Target, an ASPIC/UnbV domain-containing protein from Geodia barretti: MGPVFVWMNGGGENHWVTLVLKGRMGVDGTGSNADAVGARVHLNAGGRTQVQEVRAGSSYLSMDSIALEFGIGTAVMVDEIEVRWPSGRIQVIEDVPADQVVAIEEPGS

Starting binder, a 114-residue nanobody: QVQLQESGGGLVQAGGSLRLSCAASGSGVDFDVMGWYRQAPGKQREFVAISIGERTKYAGSVKGRFTISRDNAKNTVYLQMNSLEPEDTAVYYCNVPDGVGSYWGQGTQVTVSA

Predicted complex (target, then binder):
């Protein structure tokens, strides 16, 4: 019986960004719902575009559905974040350094 | 606007422990997201740990040794630092994200001697 353990390549120094979206309903009673359920995010980093949507009502294993986590590989910066709010508003944020949480509030009128 | 007050830094020998505190006050910002960054001499500020509602996230270099926790009644976040190493020597800053920018505390020095 030979060895069972194989040499593992670590995940390396992969970078990340986490987005926490806050709709205006939780601020001034207008616009998108406070937890931004239904918001759709297009994130461009490292020559790739990733898309995620804020979902509600997830299982026990998805307790943090209000935060969107993006792995961006070796990129140290996100080139663009486009938020398509449930209200219909489009918000763009550019040149975001990696390895942080970004709190994104829906713009007011 | 927002004020952040760090405390708990100091000098400790390797293997020791420290507990940092950061009390937040002010208006216009949601304190459900609070975290810690650090800056060693000659280096850029780097992420340490953050509390996002009921979730936590840690830098790989501190995972298993540091624990972030919070007291929501006091808008206070804590960083329990165990098994400290000389490489943990830095000024530690409390952070409340606000878009790409952030509110930062004044910093508290942590020095870990060999």
């Amino acid at each position: 019986m030979g060895p069972v353990f194989v040499w593992m390549n670590g995940g390396g120094e992969n970078h990340w960004v986490t987005l926490v979206l806050k709709g205006r309903m939780g601020v001034d009673g207008t616009g998108s719902n406070a937890d931004a359920v239904g918001a759709r995010v297009h994130l461009n980093a490292g020559g790739r575009t990733q898309v995620q949507e804020v979902r509600a009502g997830s299982s026990y294993l998805s307790m943090d559905s209000i935060a969107l986590e993006f792995g961006i590989g070796t990129a140290v910066m996100v080139d663009e974040i486009e938020v398509r709010w449930p209200s219909g508003r489009i918000q763009v944020i550019e040149d975001v350094p990696a390895d942080q949480v970004v709190a994104i509030e829906e713009p007011g009128s | 606007q927002v004020q952040l007050q760090e405390s708990g830094g100091g000098l400790v020998q390797a293997g020791g422990s420290l507990r940092l505190s950061c009390a937040a006050s002010g208006s216009g910002v949601d304190f459900d997201v609070m975290g810690w960054y650090r800056q060693a001499p000659g280096k850029q500020r780097e992420f340490v740990a953050i509390s996002i509602g009921e979730r936590t996230k840690y830098a790989g270099s501190v995972k298993g040794r540091f624990t972030i926790s919070r007291d929501n009644a006091k808008n206070t976040v804590y960083l329990q630092m165990n098994s400290l190493e000389p490489e943990d020597t830095a000024v530690y800053y409390c952070n409340v994200p606000d878009g790409v920018g952030s509110y930062w505390g004044q910093g508290t020095q942590v020095t870990v001697s060999a």

The target site is mostly strand surface: W16, T18, V20, K22, E69, I93 and V101 through E105. Helical residues M63 and I66 and loop residues L61, S62, A67, D99 and Q100 complete it. Numbering runs sequentially along each chain, not by an antibody scheme.

All structures and binding changes here are computed predictions, not observations. The starting binder, which has no reliable pose on the target, is the first running best.

## Trial 1

Is D98→R + G99→N in the binder's CDR3 likely to hurt the interaction?

Result: No, it is predicted to help greatly, and both changes are kept. A defined pose appears, with binder N99 resting against target I93 and I104, forming a backbone-to-backbone hydrogen bond with A103 and bonding to the backbone of E105. Binder R98 only grazes target A103. Although N99 is more involved, neither change is tested alone.

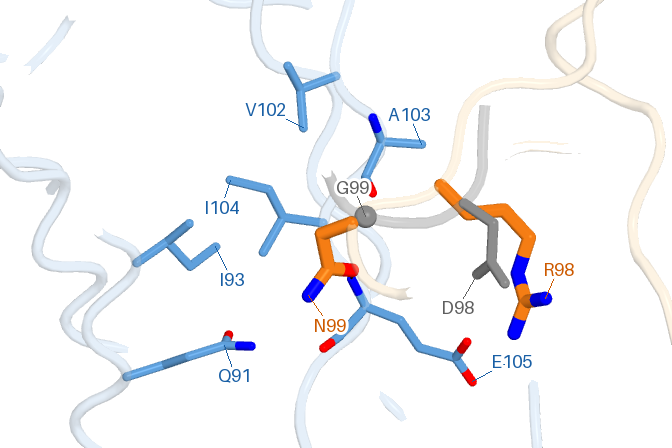
D98→R + G99→N near target I93, A103, I104 and E105, with old side chains gray, new ones orange and target residues blue. Throughout, dashed lines are the polar contacts of just the one model drawn; the description keeps to bonds found in a majority of the models.

## Trial 2

Does P97→S in CDR3 compromise binding?

Result: Yes, predicted binding suffers severely, so P97 stays. The proline lightly touches target V101 and A103, while the serine variant has no dependable pose. Proline's rigid ring may hold CDR3 in shape.

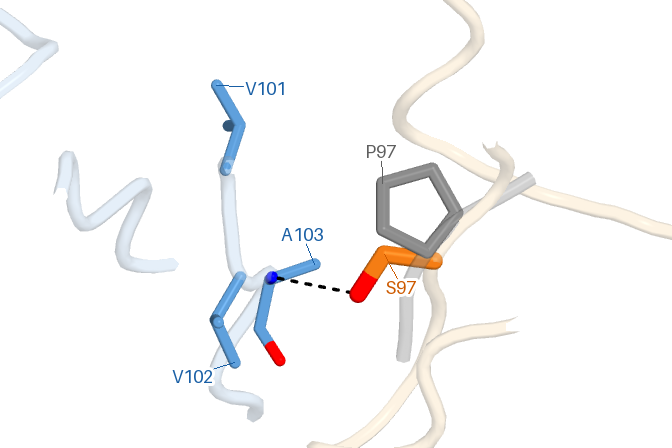
P97→S beside target V101, V102 and A103.

## Trial 3

In which direction, if any, does P97→V move binding?

Result: Sharply downward in the prediction, and the change is dropped. The light contacts with target V101 and A103 give way to an uncertain pose. Since polar serine and nonpolar valine both fail, proline's backbone geometry probably matters more than its hydrophobicity.

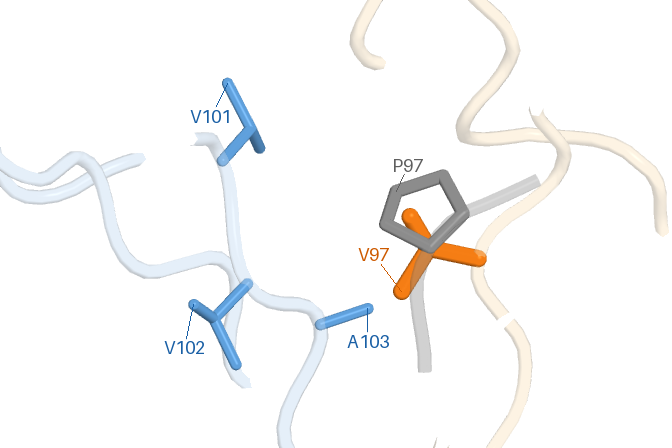
P97→V, laid onto the earlier design's pose, beside target V101, V102 and A103.

## Trial 4

Is R55→D in CDR2 a gain or a loss for binding?

Result: The prediction is a wash, and the running best stands. Binder R55 forms a salt bridge with target E69, whereas aspartate finds no lasting partner. Binder N99 also loses its hydrogen bond to target E105. Tolerance of a charge reversal suggests this salt bridge adds little overall.

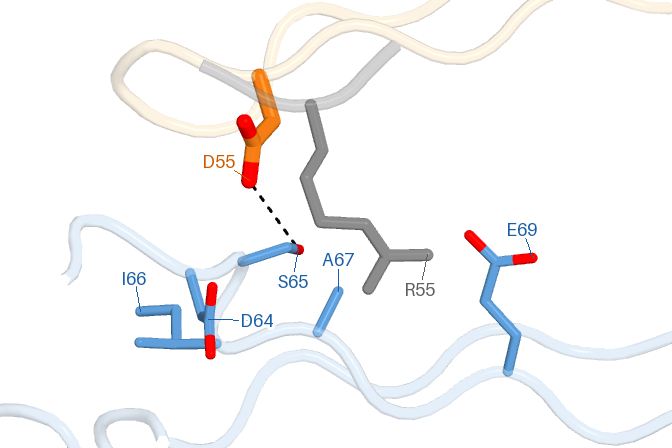
R55→D near target D64, I66 and E69.

## Trial 5

Is the CDR2 variant I50→L a stronger or weaker binder than the running best?

Result: Much weaker, as modelled, so I50 stays. Isoleucine sits against target V101, but leucine leaves no credible pose. The two are equal in size and differ in branching, which suggests a fit that depends on shape.

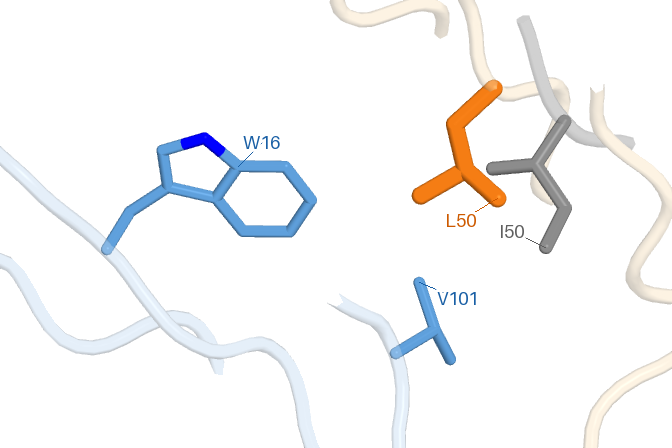
I50→L beside target W16 and V101.

## Trial 6

Does D32→A in CDR1 make the association less stable?

Result: Yes, it is predicted to be far less stable, and the change is discarded. Aspartate only brushes target K22, yet with alanine the binder cannot be placed reliably. Attraction between the acid and the lysine may matter more than their slight contact implies.

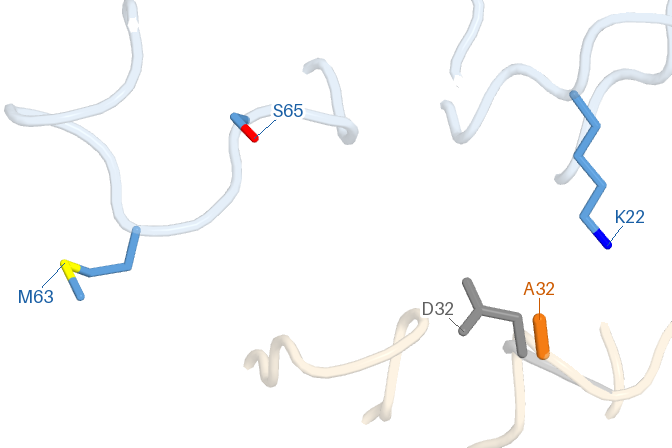
D32→A near target K22, M63 and S65.

## Trial 7

Is R55→K + K57→R in CDR2 likely to hurt the interaction?

Result: Yes, it is expected to hurt badly, and neither change is kept. The salt bridge to target E69 passes from binder position 55 to 57, which still lies against target W16. Binder K55 merely skims target D64, and the pose shifts. Conserving charge does not conserve the fit, though neither change can be blamed alone.

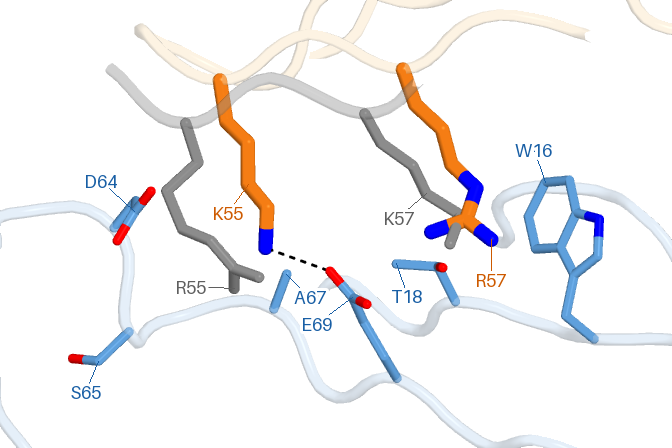
R55→K + K57→R near target W16, D64 and E69.

## Trial 8

Does D32→T in CDR1 compromise binding?

Result: Yes, computed binding weakens, so D32 stays. A faint contact with target K22 becomes a faint one with target S65. Threonine costs less than alanine, perhaps because it is polar, but both lack the negative charge that would complement lysine.

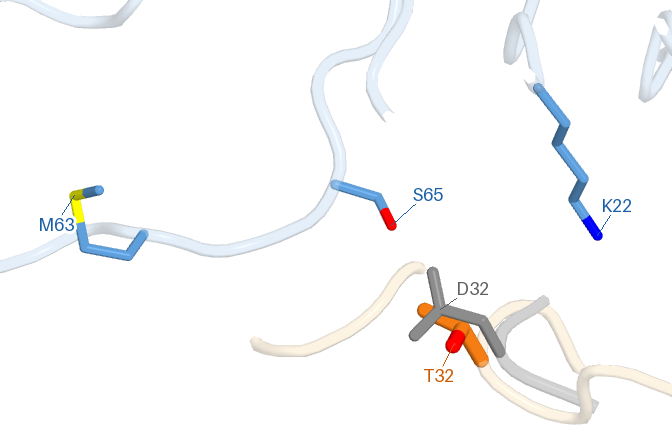
D32→T near target K22, M63 and S65.

## Trial 9

In which direction, if any, does R55→V in CDR2 move binding?

Result: Upward: predicted binding improves, and this becomes the running best. Position 55 trades its salt bridge with target E69 for packing against target L61, S62, M63 and I66. The pose shifts, bringing binder I52 against target M63 and I66, and binder K57 against M63. Covering this largely nonpolar patch seems to outweigh the lost charge pair.

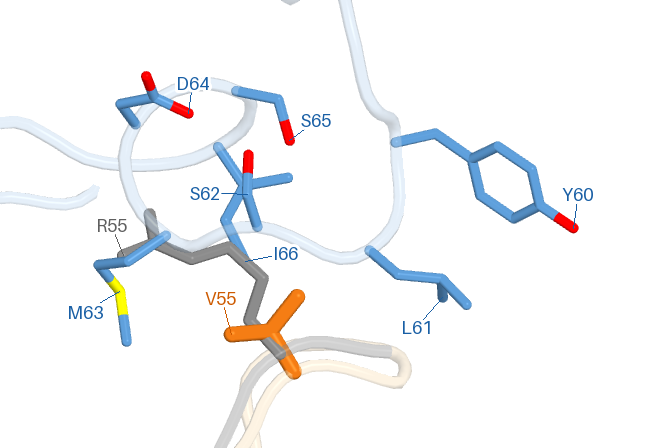
R55→V among target L61, S62, M63 and I66.

## Trial 10

Is D32→E + V33→I in CDR1 a gain or a loss for binding?

Result: Neither, by the prediction, so the pair is set aside. Glutamate keeps aspartate's charge and its glancing contact with target K22. Binder V33 grazes target V20, K22 and V101, whereas isoleucine presses against V20 and K22. Binder E54 also gains packing with target L61, but the added contact brings no evident benefit.

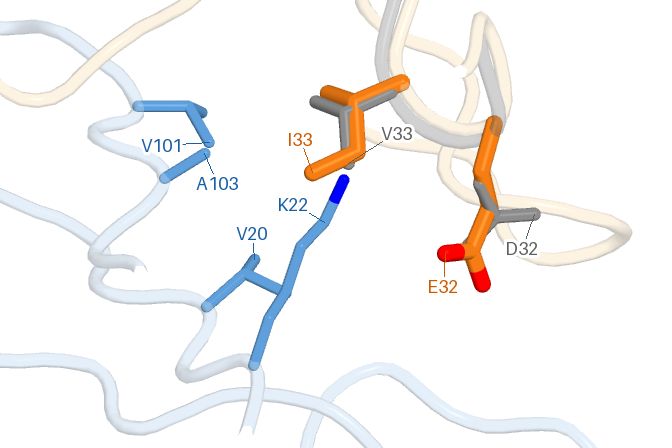
D32→E + V33→I near target V20, K22 and V101.

## Trial 11

Is the V55→I + N99→G variant, altered in CDR2 and CDR3, a stronger or weaker binder than the running best?

Result: Weaker, as computed, and both changes are dropped. Isoleucine loses valine's hold on target L61, S62, M63 and I66, possibly because it is too bulky. Glycine keeps the backbone bond to target A103 but loses asparagine's bond to the E105 backbone. Either loss could explain the decline.

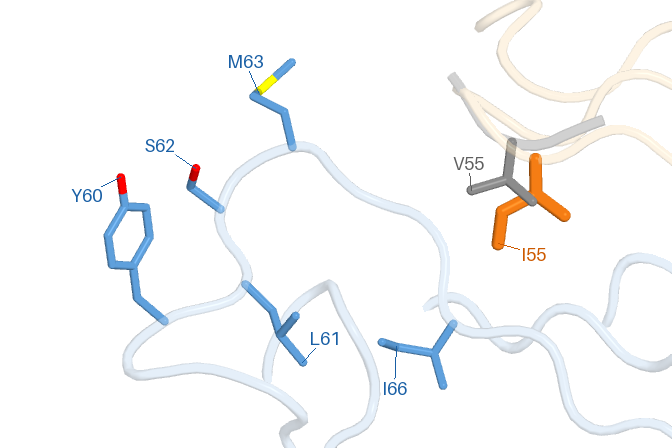
V55→I near target L61, S62, M63 and I66.

## Trial 12

Does I52→N in CDR2 make the association less stable?

Result: Yes, modelled stability falls steeply, so I52 stays. Isoleucine nestles against target V20, M63 and I66, while asparagine yields no trustworthy pose. A polar amide probably gives up water here without finding hydrogen-bond partners in return.

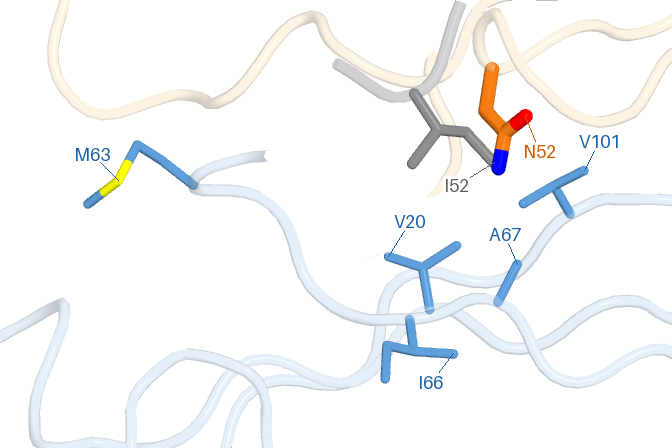
I52→N among target V20, M63 and I66.

## Trial 13

Is I50→R in CDR2 likely to hurt the interaction?

Result: Yes, the predicted harm is large, and the change is discarded. Packing against target V101 gives way to an unresolved pose. Long, charged arginine is a poor match for a nonpolar contact, and leucine's earlier failure suggests that shape matters too.

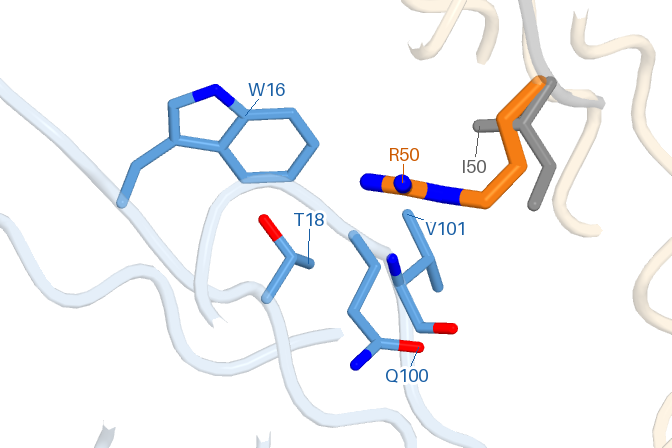
I50→R, laid onto the earlier design's pose, near target W16, T18, Q100 and V101.

## Trial 14

Does T56→P in CDR2 compromise binding?

Result: It doesn't; predicted binding strengthens, and P56 joins the running best. Both residues only brush target M63, but binder K57 gains packing with target V101. Proline may act indirectly, restricting the backbone so that its neighbours sit better.

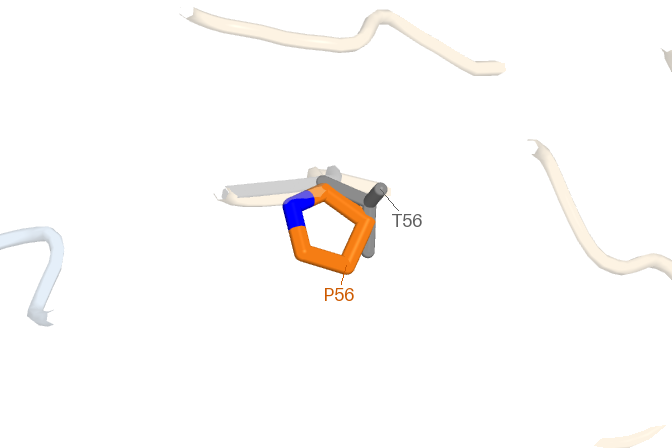
T56→P, with no target residue close enough to be drawn.

## Trial 15

In which direction, if any, does V29→P in CDR1 move binding?

Result: No clear movement is predicted, so V29 stays. Valine has no consistent target contact, and proline just reaches target E105. This position appears peripheral.

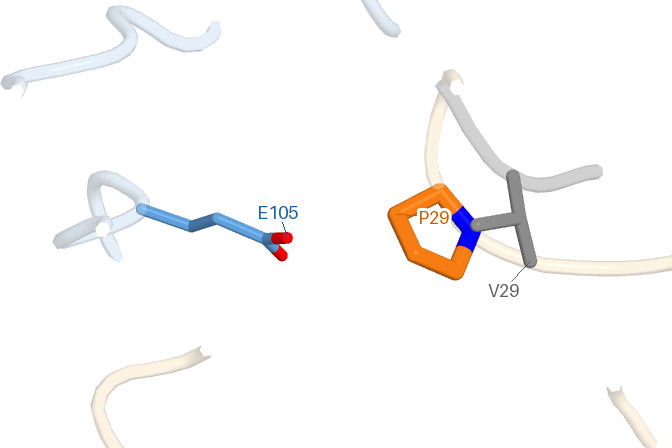
V29→P near target E105.

## Trial 16

Is R98→Y in CDR3 a gain or a loss for binding?

Result: A predicted gain, and Y98 is carried forward. Like arginine, tyrosine only skims target A103 and E105, so its own contacts do not explain the result. Binder V100, however, now lies against target I93 and V102 and forms a backbone-to-backbone hydrogen bond with A103. Binder N99 loses its packing with target I93 and I104, as does binder K57 with target V101. The benefit plausibly comes from CDR3 settling differently along the target strand.

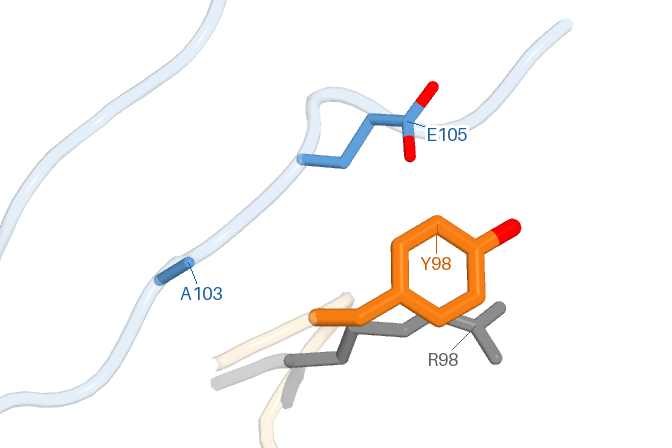
R98→Y beside target A103 and E105.

## Trial 17

Is the CDR1 variant V33→I a stronger or weaker binder than the running best?

Result: Neither; it is predicted to be about on par, so V33 stays. Both side chains rest on target V20, and the extra carbon seems to add little.

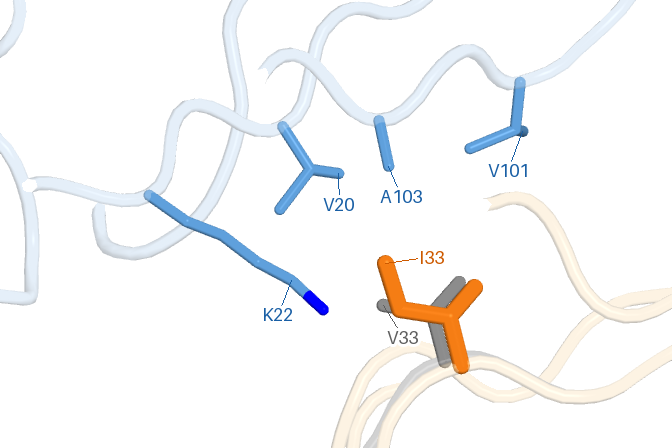
V33→I near target V20, K22, V101 and A103.

## The overall best

The best design carries R55→V + T56→P + D98→Y + G99→N. It has a confidently modelled interface and is predicted to bind far better than the start.

Its sequence: QVQLQESGGGLVQAGGSLRLSCAASGSGVDFDVMGWYRQAPGKQREFVAISIGEVPKYAGSVKGRFTISRDNAKNTVYLQMNSLEPEDTAVYYCNVPYNVGSYWGQGTQVTVSA

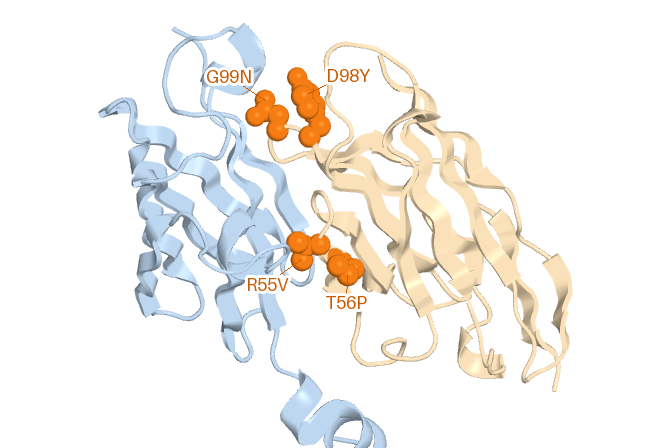
The whole final complex, with the target pale blue, the binder pale orange and side chains that differ from the start as orange spheres.

The predictions favor a closely fitted nonpolar CDR2: binder I50 on target V101, binder I52 on target V20, M63 and I66, and a compact valine at binder position 55 on target L61, S62, M63 and I66. In CDR3, they favor backbone hydrogen bonds from binder N99 and V100 to target A103, with the valine covering target I93 and V102. Prolines at binder positions 56 and 97 and tyrosine at 98 are preferred, probably for their effects on loop shape.

Around this core, binder D30 and D32 form salt bridges with target K22, as binder K57 does with target E69. Binder F47 and K57 lie against target W16, and binder V33 against target V20. Binder Y37 meets target Q100 and hydrogen-bonds to the V101 backbone. The roles of binder D30, Y37, F47 and V100 rest on the modelled structure alone.

The predictions argue against removing the binder's negative charge at 32, replacing P97, making position 52 polar, or putting leucine or arginine at 50. They favor side chains that fit this surface closely over those that simply add bulk or conserve charge.